Biochemist: A tryptophan ends the short loop that this antibody Fv is modelled against, on type 2 dihydrofolate reductase from Escherichia coli.

The target is: MDQHNNGVSTLVAGQFALPSHATFGLGDRVRKKSGAAWQGQVVGWYCTKLTPEGYAVESESHPGSVQIYPVAALERVA

The starting design is: VH: EVQLVESGGGLVQPGRSLRLSCTASGFTFSDYDMDWVRQAPGKGLEWVAEIDKKSIEYHTEYAESVKGRFTISRDDSKSIVYLQMNSLRTEDTALYYCTRGKSDTSGRYVSFWFDVWGKGTTVTVSS VL: DIQMTQSPSSVSASVGDRVTITCRASQSIGNNLNWYQQKPGKAPKLLIYKASTLQSGVPSRFSGSGSGTDFTLTISSLQPEDFASYFCQQNYNISVTFGGGTKVEME

HC and LC mark the binder's heavy and light chains, each numbered sequentially. How does the interface look?

Structural biologist: All structures and binding effects here come from computational prediction, not from experiments. Acidic HC E50, D52 and E61 surround target K32, while CDR-H3 and CDR-L3 line the loop from target K33 to W38. The starting design is our reference until a variant outperforms it.

Biochemist: What does HC I56->W / HC V110->Q do?

Structural biologist: Predicted affinity is far lower. In the reference, HC I56 in CDR-H2 rests against target K33, A72 and A73, and HC V110 in CDR-H3 against target R31 and K33. The variant cannot be placed reliably, and this pairing cannot tell us which replacement is responsible.

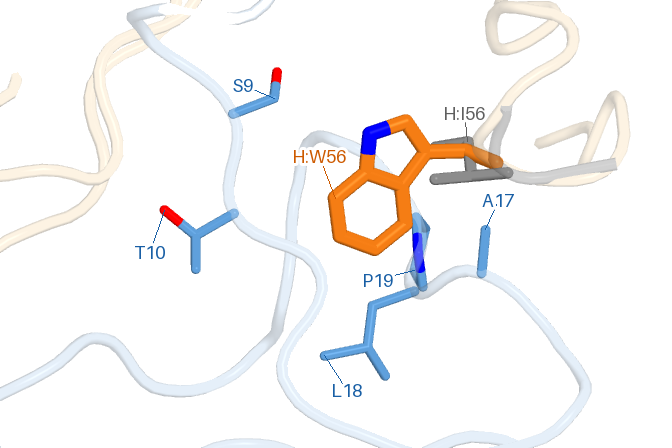
HC I56->W near target A17, L18 and P19, with the old binder overlaid on the new pose, the old side chain gray, the new one orange and target residues blue. The close-ups each come from a single predicted structure, whose polar contacts are dashed; only those that persist from model to model count as bonds in the text.

Biochemist: And HC V110->Y?

Structural biologist: Predicted binding is reduced. A ring may be too bulky where valine meets target R31 and K33, though the modelled arrangement is too uncertain to show that.

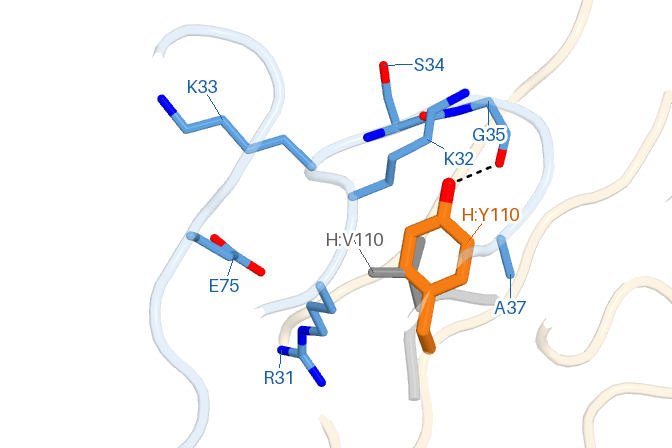
HC V110->Y beside target R31, K33 and S34.

Biochemist: What about LC I94->S?

Structural biologist: Predicted affinity is slightly higher, making this the reference. This CDR-L3 position trades packing against target W38 for a hydrogen bond between its backbone and that of target A37. LC N91 gains a similar bond. The smaller side chain may let the main chains settle together.

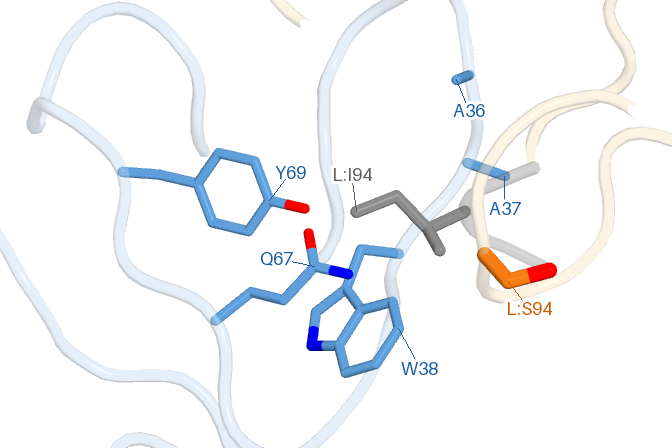
LC I94->S with target A36, A37 and W38.

Biochemist: How does HC E57->D fare?

Structural biologist: It slightly improves predicted binding and is kept. In CDR-H2, glutamate lies against target A72, whereas the shorter aspartate, equal in charge, only grazes target P70 and A72. These contacts don't explain the gain.

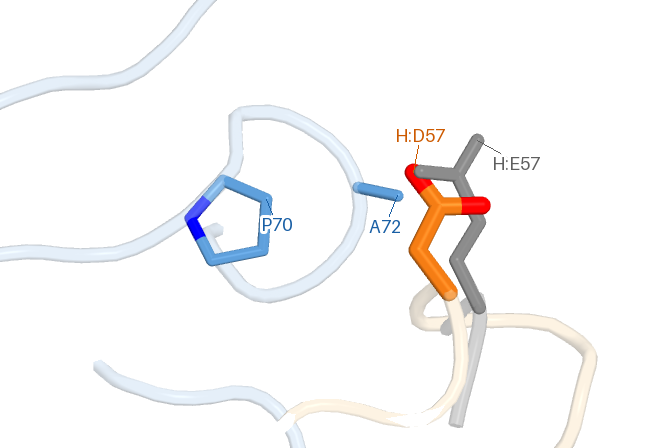
HC E57->D beside target P70 and A72.

Biochemist: And next door, HC I56->E?

Structural biologist: Predicted affinity is higher, and this becomes the reference. Glutamate retains isoleucine's packing against target K33 and A73 and adds a hydrogen bond to target S34. Elsewhere, the HC R108 backbone bonds to target Q39, while HC E61 loses its salt bridge to target K32. A longer, more flexible side chain may suit this partly polar spot.

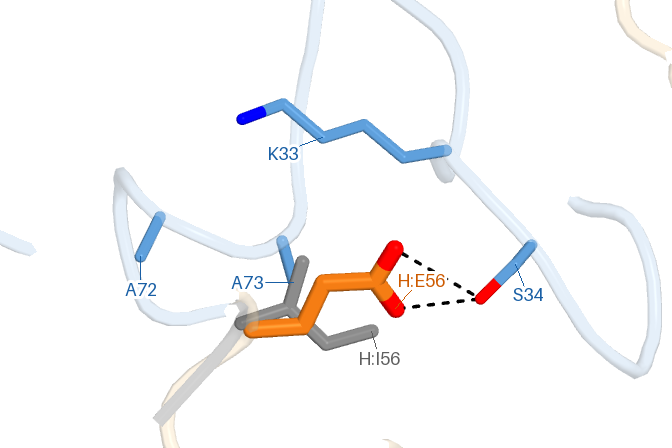
HC I56->E among target K33, S34, A72 and A73.

Biochemist: What comes of LC Q27->Y / LC N93->D?

Structural biologist: Predicted binding is improved, so both carry forward. In CDR-L1, LC 27 exchanges a hydrogen bond to target H62 for packing against target S61. LC 93 keeps its backbone bond to target A37 and switches its other hydrogen bond from target S61 to H62. LC S94 also reaches target Q67. Neither replacement can be credited alone.

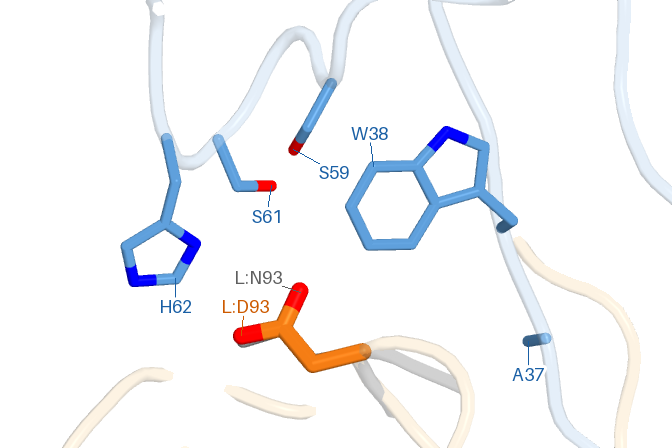
LC N93->D with target A37, S61 and H62.

Biochemist: What about HC E56->W?

Structural biologist: Predicted affinity is much lower. Glutamate fits against target K33, A72 and A73 and bonds to target S34, but tryptophan yields no dependable placement. Its rigid rings are probably too large here.

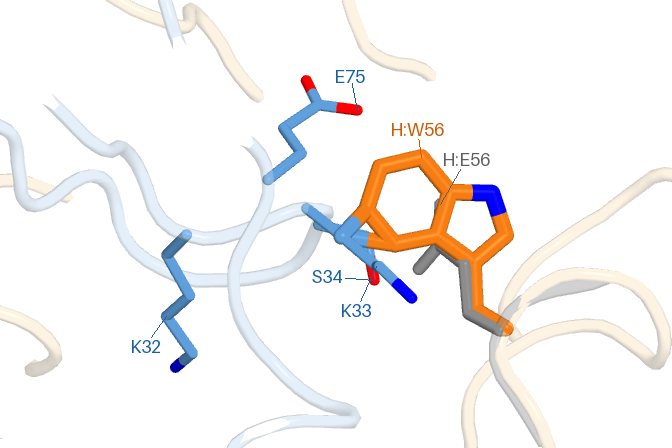
HC E56->W near target K32, K33, S34 and E75, with the old binder overlaid on the new pose.

Biochemist: And HC S103->Q, in CDR-H3?

Structural biologist: That reduces predicted binding. Both side chains touch target S34, but glutamine lacks serine's hydrogen bond to the target G35 backbone. The salt bridge from HC E50 to target K32 also disappears. Serine's short reach seems matched to the gap.

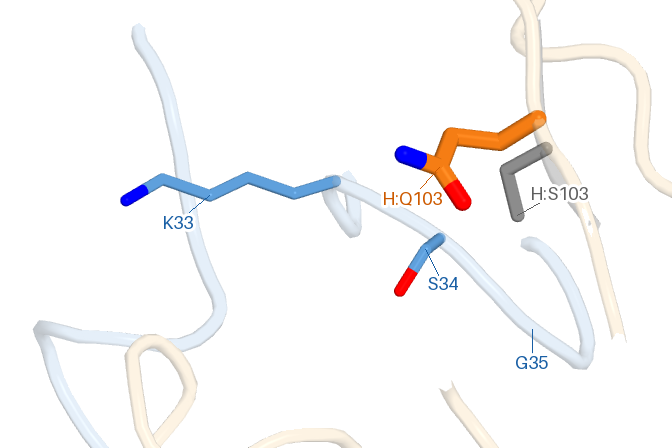
HC S103->Q beside target K33, S34 and G35.

Biochemist: How about HC E56->W / LC S94->T?

Structural biologist: Predicted binding is greatly reduced. The complex is too uncertain to show what becomes of the HC E56 bond to target S34, or the LC S94 contacts with target A37, W38 and Q67. Tryptophan alone causes a large drop, so threonine's effect remains unknown.

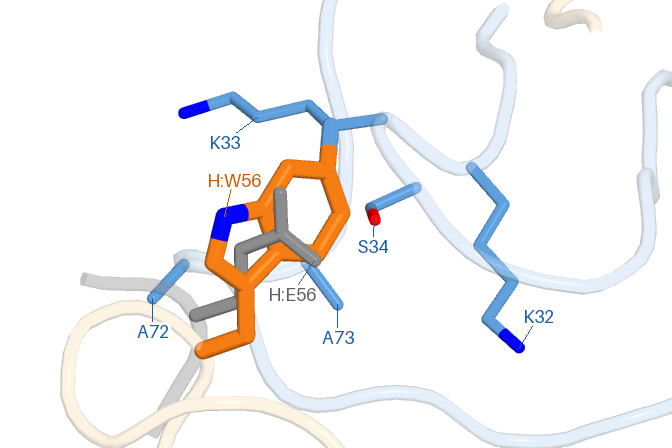
HC E56->W with target K33, S34, A72 and A73.

Biochemist: What does HC V110->Q do?

Structural biologist: Predicted affinity is higher, giving a new reference. Glutamine keeps valine's contacts with target K33 and S34, leaves R31, reaches A37 and hydrogen-bonds to the G35 backbone. That bond plausibly helps, even though HC E50 loses its salt bridge to target K32. The first variant's drop therefore probably comes from its tryptophan.

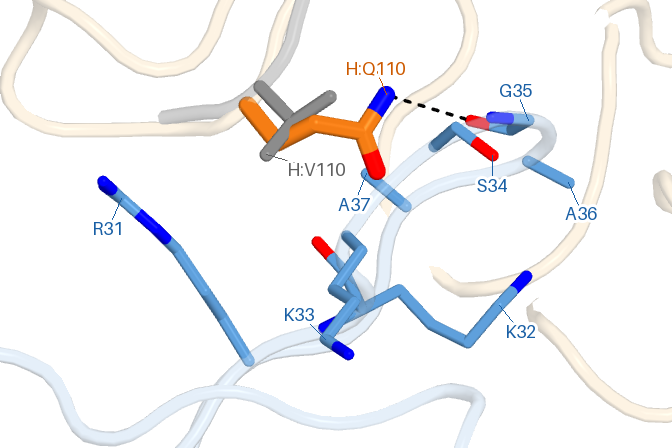
HC V110->Q along target K33, S34, G35 and A37.

Biochemist: And LC D93->P?

Structural biologist: Predicted binding is probably reduced. Proline leans on target W38, but aspartate's backbone bond to target A37 is gone, and LC Y27 leaves target S61. Proline restricts the main chain and lacks an amide hydrogen, either of which could upset the backbone pairing.

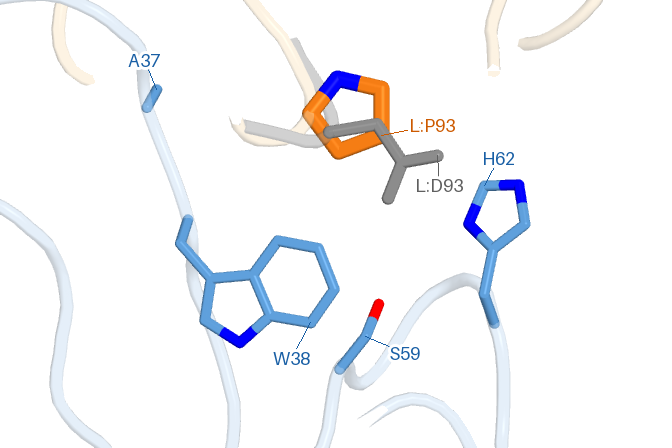
LC D93->P near target A37, W38, S59 and H62.

Biochemist: What happens with HC Q110->Y?

Structural biologist: The variant has far lower predicted affinity. Tyrosine still touches target S34 and A37 and bonds to the loop's backbone, but no longer meets target K33. Nearby, HC G107 loses its backbone bond to target R31, and HC Y109 leaves target Q39. The ring may displace CDR-H3, consistent with the earlier tyrosine here.

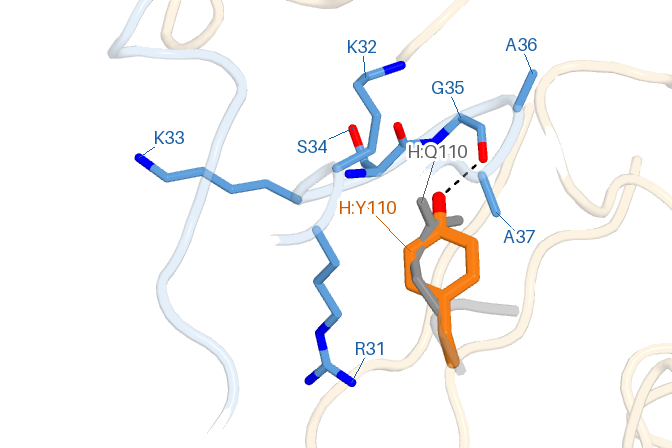
HC Q110->Y with target R31, S34, G35 and A37.

Biochemist: And reversing a charge, with HC R108->D?

Structural biologist: Predicted binding is essentially unchanged, so arginine stays. Either residue bonds to target Q39 through its own backbone, which may be why the side chain matters little.

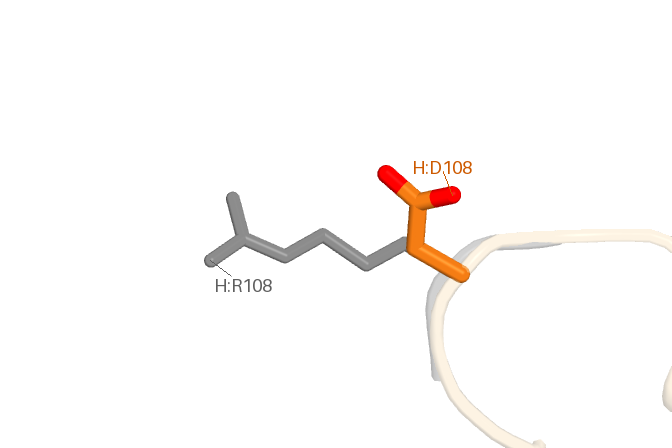
HC R108->D, with no target residue near enough to draw.

Biochemist: How does HC E56->M compare?

Structural biologist: Predicted affinity is about the same, and the reference keeps glutamate. Methionine gives up the hydrogen bond to target S34 but lies along target K32, K33, S34 and A73, while HC E50 and E61 regain salt bridges to target K32. A flexible, unbranched shape may matter more here than charge.

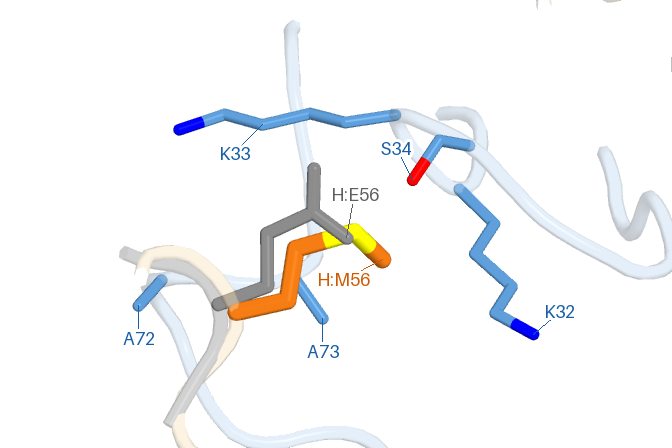
HC E56->M among target K32, K33, S34 and A73.

Biochemist: What about HC D52->Y?

Structural biologist: Predicted binding is sharply reduced. This CDR-H2 aspartate forms a salt bridge with target K32. Tyrosine hydrogen-bonds to that lysine and adds packing, but carries no charge. HC D33 and E50 also lose their bonds to the backbone of target G35 and A36, respectively. Lost charge and added bulk may both contribute.

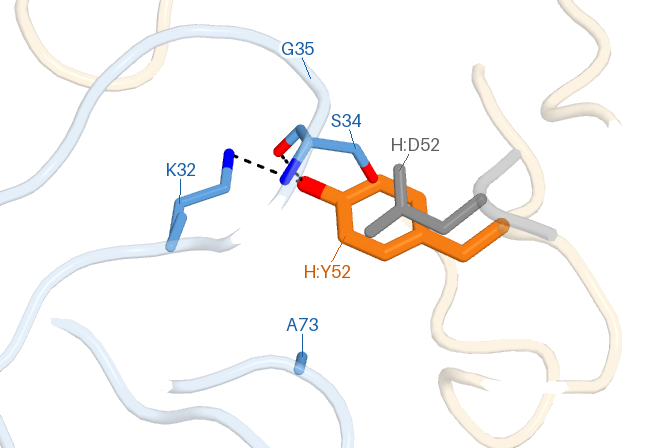
HC D52->Y beside target K32, S34, G35 and A73.

Biochemist: Which design is best overall?

Structural biologist: The one carrying HC I56->E / HC E57->D / HC V110->Q / LC Q27->Y / LC N93->D / LC I94->S. Its predicted affinity is far higher than the starting design's, with moderate confidence in the modelled interface.

Its sequence is: VH: EVQLVESGGGLVQPGRSLRLSCTASGFTFSDYDMDWVRQAPGKGLEWVAEIDKKSEDYHTEYAESVKGRFTISRDDSKSIVYLQMNSLRTEDTALYYCTRGKSDTSGRYQSFWFDVWGKGTTVTVSS VL: DIQMTQSPSSVSASVGDRVTITCRASYSIGNNLNWYQQKPGKAPKLLIYKASTLQSGVPSRFSGSGSGTDFTLTISSLQPEDFASYFCQQNYDSSVTFGGGTKVEME

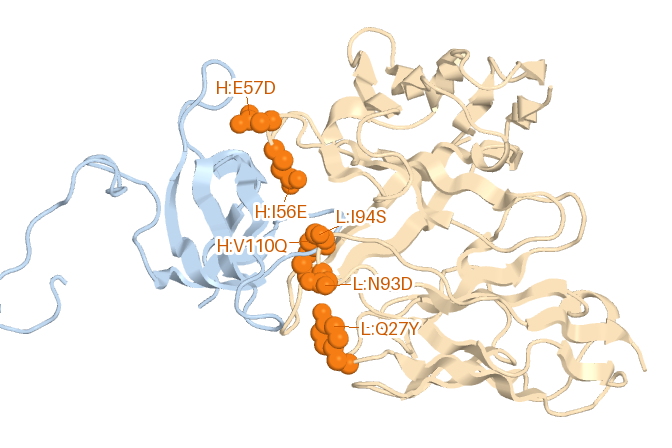
The whole final complex, with the target pale blue, the binder pale orange and side chains that differ from the start as orange spheres.

Biochemist: So what does this target want from a binder?

Structural biologist: The predictions favor hydrogen bonds to the target loop from S34 to A37, especially its backbone. These come from acidic HC D33 and E50, a small serine at HC 103, glutamine at HC 110, and LC N91, D93 and S94, largely through their main chain. They also favor aspartate at HC 52 facing target K32, and a flexible glutamate or methionine at HC 56 beside target K33. Shorter side chains at HC 57 and LC 94 are slightly preferred, and LC Y27 and D93 are favored as a pair near target S61 and H62.

They argue against tryptophan at HC 56, tyrosine at HC 52 or 110, glutamine at HC 103, and probably proline at LC 93. Around this loop, a bulky residue's new contacts seem a poor trade when its neighbours lose their hydrogen bonds.